The target is a YCII-related domain-containing protein.

Target sequence: MAKFLYGYHGGKMPETEAEEQASIAAWVAWVTKYEASMPDPGNPVGQSKTVSASGISDDGGANPLSGYAIIEAANIDEATAIANECPIIGEGGSVEVAQIMEM

Starting minibinder: EEEEDEDEEDEELEELVDEIIEALIEFLIDIARNIFKEIRKNRDLTRATKRQLFMILLFALLKFVIFVRRILRKFKEQFKKQQQ

Folding the sequences together gives this model.
């Protein structure tokens, strides 16, 4: 088993009670389904900045971080299959999946 | 004879623990929905603040759901070991 970083990007806030209920239900269902693969369900993050040789950007870049999680899976294909079911995808966001190289 | 009763008790324990987990999660979801409703109705909060609070509460709910499932499953496993 290997660990993978999920970097959440974007995602729309629900604007109605119906959208809120649907989002809550989907996220709970997803973490319930994959609870055994989720050593760290993560946290949301606030507005980010990008620091580079060209300076500091206040907008967090073209694809700002929304949060993270830590996932356990046999390989990156399995980790991306789990991410493909994440509700953030249906909410206009994305999941960046990268193996954590434990040394 | 005790081994047969133990197998039936294990199945009954599994169902009871699952029912308790589901009831607790439903209770937590209901609490979360009420809090989100109050956040949405608050006219003094900016849209950005509402989004941040929604995400904080959502992830708090997700952590608690996972915590409840893990602690009750761990309790179930310890009970089965004491039956052996």
């Amino acid at each position: 088993m290997a660990k993978f970083l999920y970097g959440y990007h974007g995602g729309k806030m629900p604007e109605t009670e119906a959208e809120e209920q649907a989002s809550i239900a989907a996220w709970v269902a997803w973490v319930t389904k994959y609870e055994a693969s989720m050593p760290d369900p993560g946290n949301p993050v606030g507005q980010s900045k990008t620091v580079s040789a060209s300076g500091i950007s206040d907008d967090g870049g073209a694809n700002p971080l929304s949060g993270y999680a830590i996932i356990e899976a046999a390989n990156i294909d399995e980790a991306t299959a789990i991410a493909n079911e994440c509700p953030i995808i249906g909410e206009g966001g994305s999941v960046e999946v990268a193996q954590i190289m434990e040394m | 004879e005790e081994e047969e009763d133990e197998d039936e008790e294990d199945e009954e324990l599994e169902e009871l623990v699952d029912e308790i987990i589901e009831a607790l999660i439903e209770f937590l979801i209901d609490i979360a929905r009420n809090i989100f409703k109050e956040i949405r109705k608050n006219r003094d909060l900016t849209r950005a603040t509402k989004r941040q609070l929604f995400m904080i509460l959502l992830f708090a709910l997700l952590k608690f759901v996972i915590f409840v499932r893990r602690i009750l499953r761990k309790f179930k496993e310890q009970f089965k070991k004491q039956q052996q």

Every structure and change in binding here is predicted, not measured.

## Design 1

Problem: The starting binder is our working design. Its E3, in helix 1, makes no lasting target contact. Does E3F leave predicted binding intact?

Solution: Yes, essentially untouched. F3 also stays clear of the target, so its ring presumably has nothing to grip. The change is dropped.

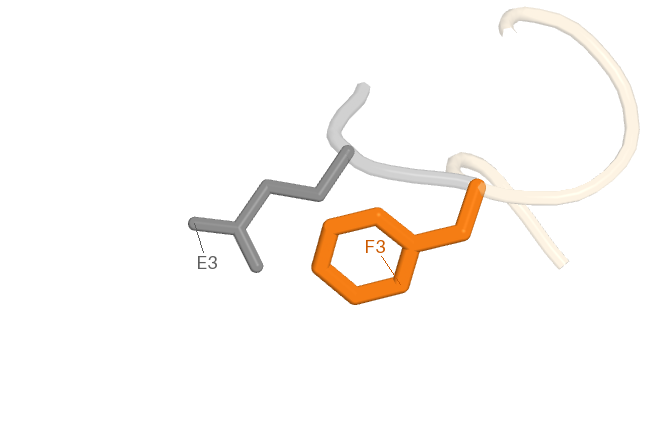
E3F, with no target residue near enough to draw; close-ups show old side chains in gray, new ones in orange and target residues in blue. Dashes in these pictures mark polar contacts in a single prediction; the description keeps to bonds found in a majority of the models.

## Design 2

Problem: Binder R40 lies against target E17 and forms a salt bridge with E20. In helix 2, V65 touches target V28, while R70 pairs with E35 and hydrogen-bonds to the E35 and M38 backbone. Should I prioritize R40Q+V65I+R70M?

Solution: No, predicted binding falls, so the working design stands. Q40 shifts to target M13 and the P14 backbone, I65 still meets V28, and M70 loses its hold. Methionine cannot replace arginine's polar bonds, a plausible but unisolated cause.

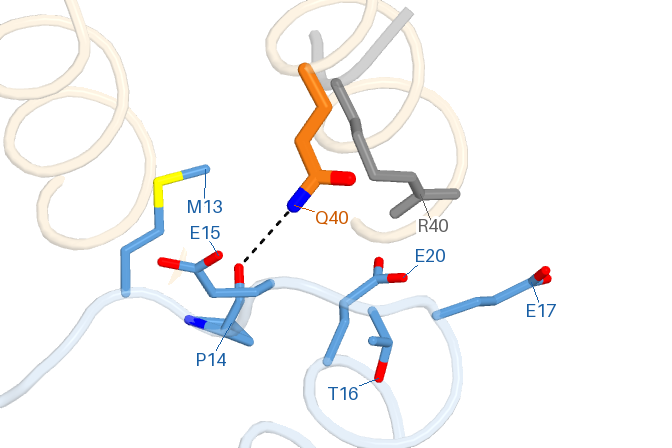
R40Q near target M13, P14, E17 and E20.

## Design 3

Problem: Binder R40 pairs with target E20, F59 nestles among Y8, W27 and the G42–P44 loop, and R69 rests on T32. Is predicted binding preserved, improved or reduced following R40L+F59M+R69E?

Solution: Greatly reduced, and nothing is kept. L40 only grazes the target, and M59 holds the loop but loses Y8 and W27. E69 hydrogen-bonds to T32 but sits near the like-charged target E35, which loses its salt bridge with binder R73. Lost aromatic packing and repulsion may both contribute.

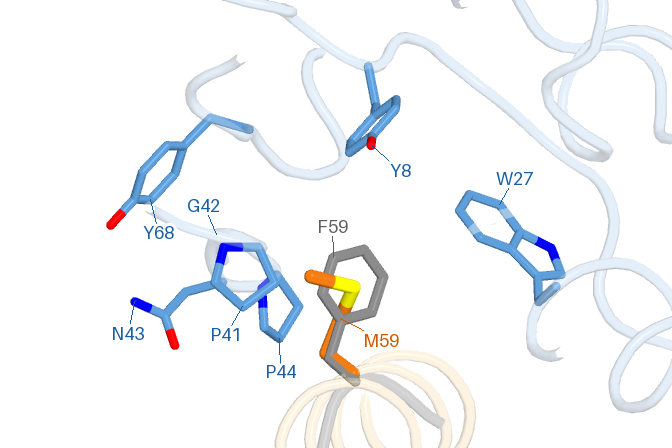
F59M with target Y8, W27 and the P41–P44 loop.

## Design 4

Problem: Binder K63 leans on target P41 and hydrogen-bonds to N43 and the G42 backbone. Does K63R leave modelled binding intact?

Solution: Yes, about as it was. R63 retains P41 and G42 and trades the N43 bond for a salt bridge with target D40, apparently an even exchange. K63 stays.

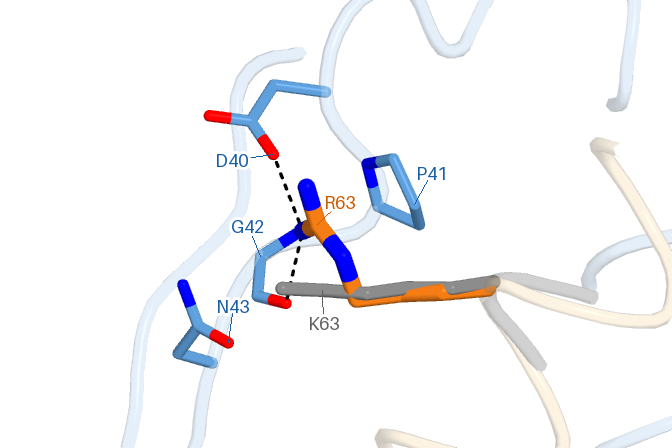
K63R beside target D40, P41, G42 and N43.

## Design 5

Problem: Binder I25 brushes target V28, F36 lies against E20 and I24, and R73 pairs with E35. Should I prioritize I25K+F36Y+R73K?

Solution: No, binding is predicted to fall, and these changes are set aside. K25 now rests on V28, while Y36 and K73 keep their predecessors' partners. The contacts do not explain the decline.

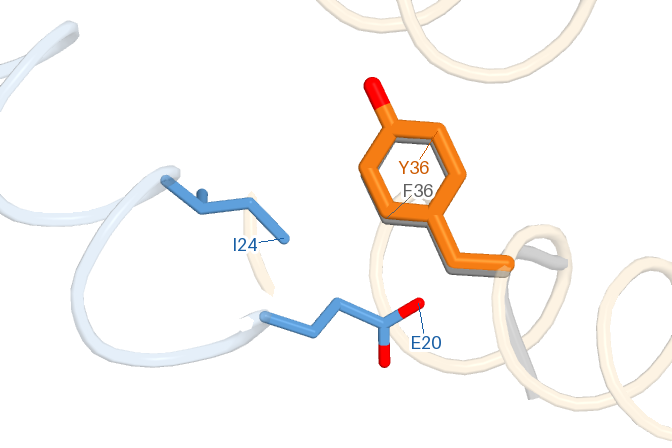
F36Y beside target E20 and I24.

## Design 6

Problem: Binder R51 touches target M13 and hydrogen-bonds to the G11 backbone. L62 sits against W27, V28 and V31, and K63 binds the P41–N43 loop. Is predicted binding preserved, improved or reduced following R51Q+L62F+K63R?

Solution: Reduced, so none is adopted. Q51 keeps the same partners, F62 loses V28, R63 again reaches D40, and binder M55 leaves target P44. K63R was neutral alone, so suspicion falls on the other changes, perhaps a ring too bulky for position 62.

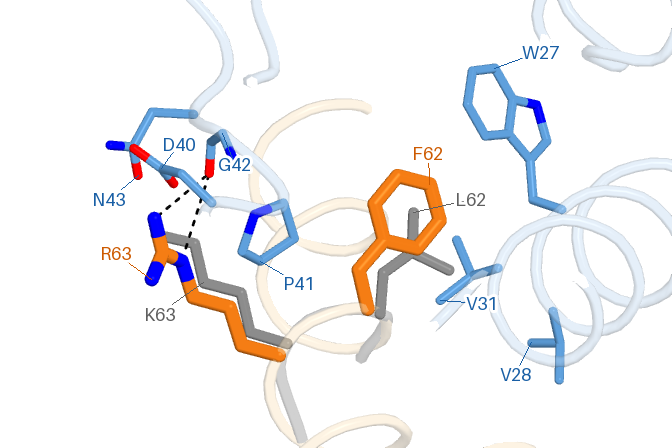
L62F and K63R with target W27, V28, V31 and D40–N43.

## Design 7

Problem: Binder E6, early in helix 1, has no steady partner on the target. Does E6L leave computed binding intact?

Solution: Yes, essentially unchanged. L6 finds no partner either, and a hydrophobic side chain probably offers little away from the interface. E6 stays.

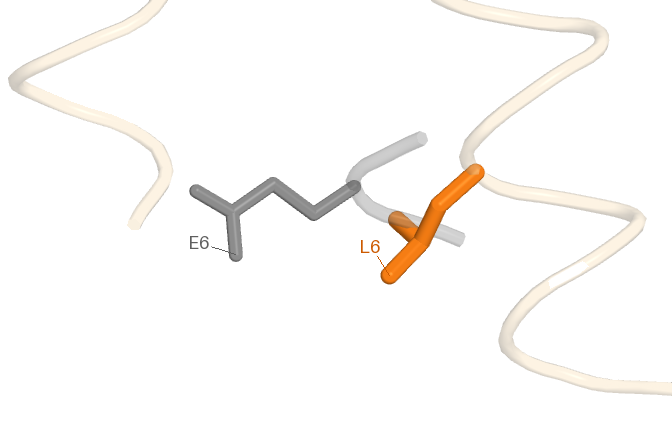
E6L, with no target residue near enough to draw.

## Design 8

Problem: Binder L62 covers the hydrophobic target residues W27, V28 and V31. Should I prioritize L62I?

Solution: There is no particular reason to; predicted binding is about level, and L62 remains. I62 loses V28 but keeps W27 and V31. A similarly sized aliphatic residue seems sufficient, and losing V28 alone is unlikely to explain Design 6.

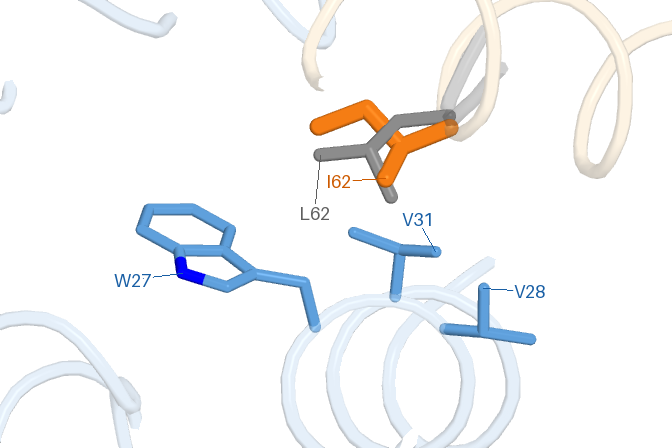
L62I against target W27, V28 and V31.

## Design 9

Problem: Binder F59 sits between target Y8, W27 and the G42–P44 loop. K63 hydrogen-bonds to that loop, and R70 to the E35 and M38 backbone. Is predicted binding preserved, improved or reduced following F59W+K63G+R70K?

Solution: Reduced, and the working design stands. W59 keeps phenylalanine's partners and adds P41, but G63 loses contact and K70 only skims the target. The missing polar bonds are a likelier cause than the larger ring, though the effects are not separated.

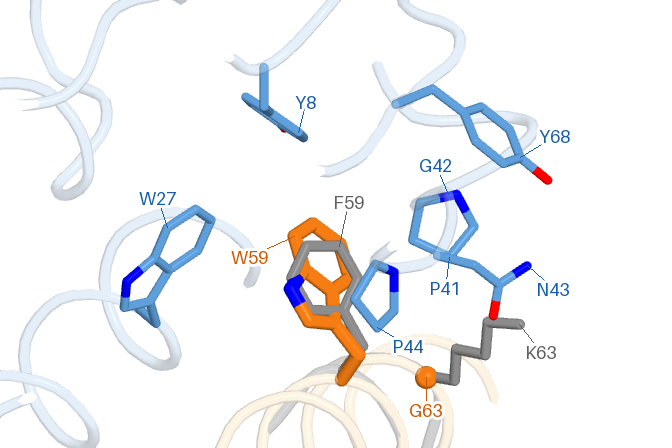
F59W and K63G with target Y8, W27 and P41–P44.

## Design 10

Problem: Binder I29 touches target V28, R40 engages E17 and E20, and I66 lies against V31, M38 and P41. Does I29Y+R40I+I66V leave predicted binding intact?

Solution: Yes, with little net difference, so nothing is carried forward. Y29 adds target I24, I40 moves to M13, and V66 exchanges M38 for E35. Binder F36 shifts from I24 toward P14, T16 and E17. New packing may offset the lost R40 salt bridge, which appears dispensable here.

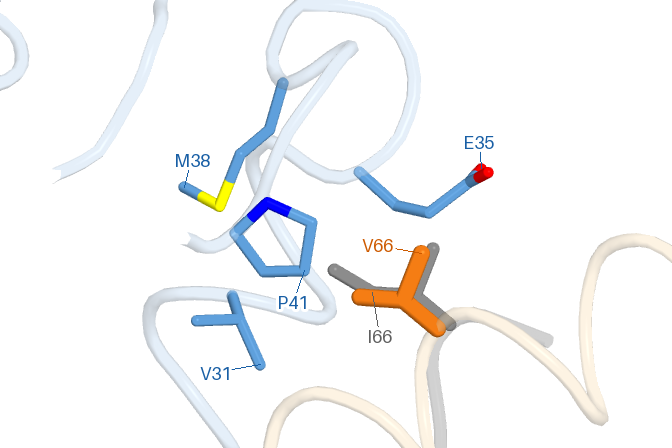
I66V among target V31, E35, M38 and P41.

## Design 11

Problem: Binder R47, in helix 2, forms a salt bridge with target E15. Should I prioritize R47K?

Solution: Not especially; expected binding is about the same. K47 keeps the bridge, suggesting that either positive side chain serves. R47 stays.

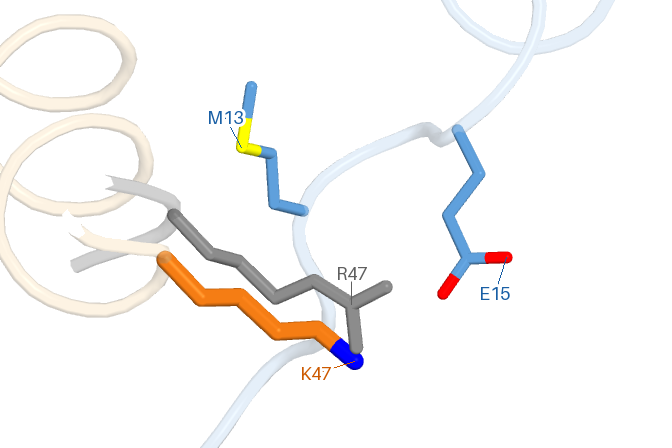
R47K near target M13 and E15.

## Design 12

Problem: Binder K50 rests on target M13, while F59 and L62 both press against W27 and its neighbors. Is predicted binding preserved, improved or reduced following K50L+F59Y+L62S?

Solution: Sharply reduced, and the changes are discarded. L50 still meets M13, but Y59 loses W27 and the small, polar S62 reaches only V31. Weaker hydrophobic packing around W27 is a likely cause, echoing Design 3.

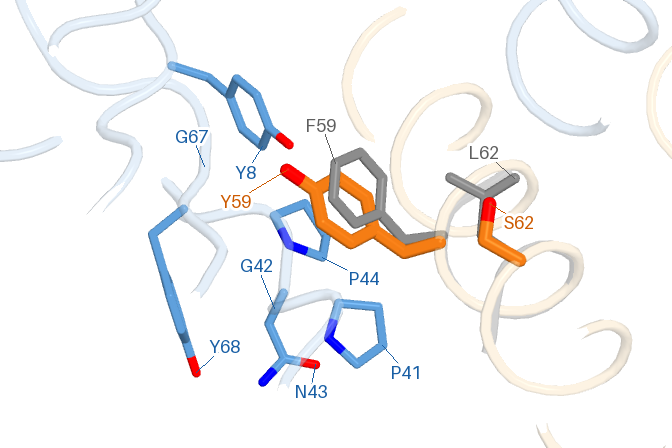
F59Y and L62S with target Y8, P41–P44 and Y68.

## Design 13

Problem: Binder R69 lies against target T32 without forming a salt bridge. Does R69M leave predicted binding intact?

Solution: Yes, and it improves it, so this becomes the working design. M69 packs against both T32 and E35. The spot seems to reward a flexible, uncharged chain, consistent with the poor showing of the design containing E69.

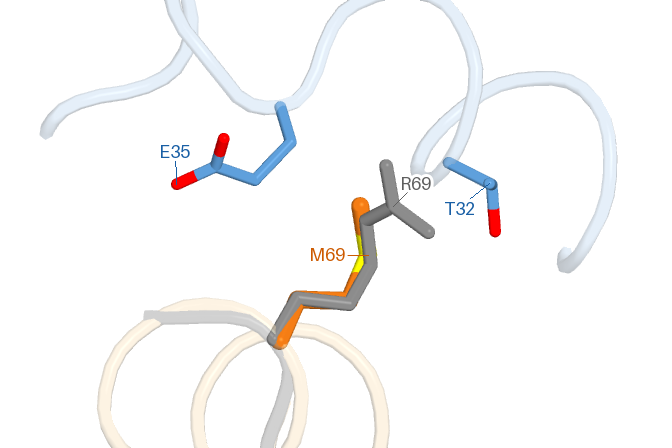
R69M against target T32 and E35.

## Design 14

Problem: In the working design, now carrying M69, binder L61 touches target V28. Should I prioritize L61H?

Solution: No, predicted binding drops steeply, so L61 stays. H61 makes no stable target contact. A polar ring probably suits this hydrophobic spot poorly, showing how much a modest-looking contact can matter.

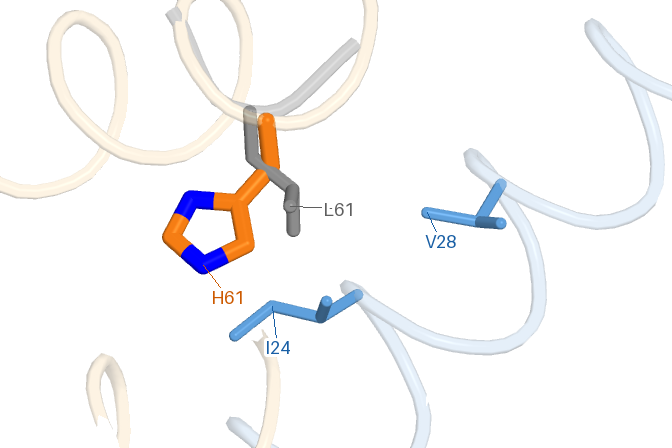
L61H near target I24 and V28.

## Design 15

Problem: In the working design, binder I29 contacts target I24 and V28. Is predicted binding preserved, improved or reduced following I29V?

Solution: Preserved, and I29 is retained. The shorter V29 barely reaches either residue, and binder K50 and V65 lose their contacts with target M13 and V28. These contacts seem to be secondary.

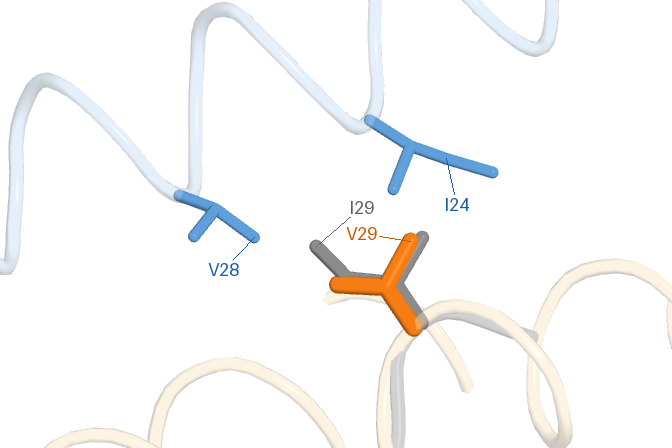
I29V near target I24 and V28.

## Design 16

Problem: In the working design, binder R33 grazes target Q21 and I24, and F36 lies against E20 and I24. R51 touches M13 and hydrogen-bonds to the G10 and G11 backbone. Does R33I+F36A+R51G leave predicted binding intact?

Solution: Yes, it improves, and all three changes are kept. I33 settles against Q21, while A36 and G51 hardly reach the target. Binder R40 gains packing on target T16 and E20, and F54 on I24. Removing bulk may let these neighbors fit more closely, but no single change can be credited.

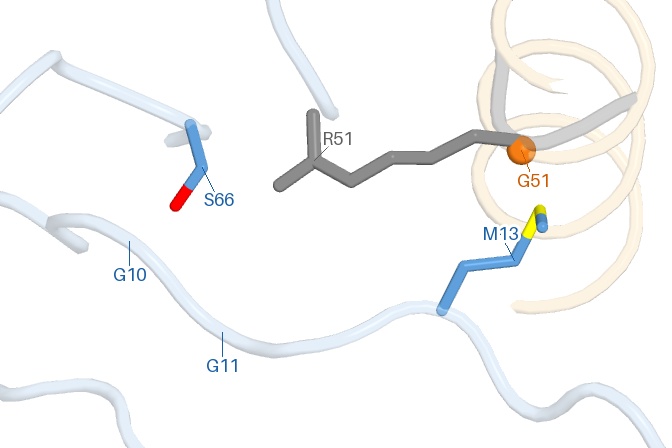
R51G near target G10, G11 and M13.

## What the predictions favor

The best design overall is Design 16, which carries R33I+F36A+R51G+R69M and is predicted to bind better than the start.

Final sequence: EEEEDEDEEDEELEELVDEIIEALIEFLIDIAINIAKEIRKNRDLTRATKGQLFMILLFALLKFVIFVMRILRKFKEQFKKQQQ

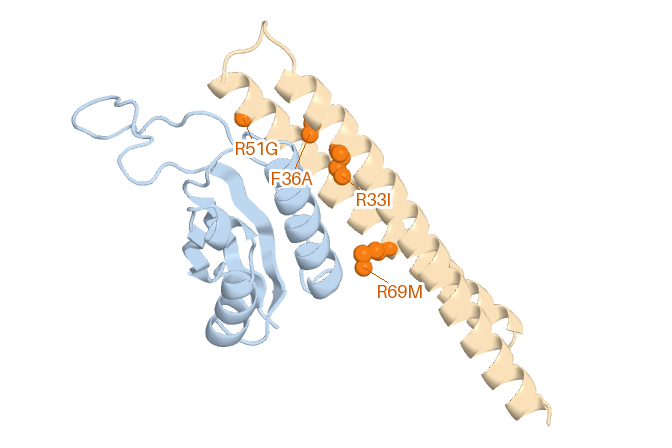
The final complex, with the target in pale blue, the binder in pale orange and changed side chains as orange spheres.

The predictions favor a hydrophobic face on binder helix 2, laid against target I24, W27, V28 and V31. Keep leucine at 61, leucine or isoleucine at 62, and a ring at 59 that reaches both target Y8 and W27, as phenylalanine does. F54, L58 and I66 extend this face, and methionine at 69 suits target T32 and E35.

Around that core, they favor lysine or arginine at binder 63 for the target's P41–N43 loop and at 47 for E15. Arginine at 70 looks worth keeping for target E35 and the nearby backbone, although it was only changed alongside other residues. Small residues at binder 36 and 51 do well together with isoleucine at 33, while positions 3, 6 and 29 appear tolerant.

Avoid histidine at binder 61. On the less direct evidence of combined changes, also avoid serine or phenylalanine at 62, a negative charge at 69, and substitutions that give up contact with target W27.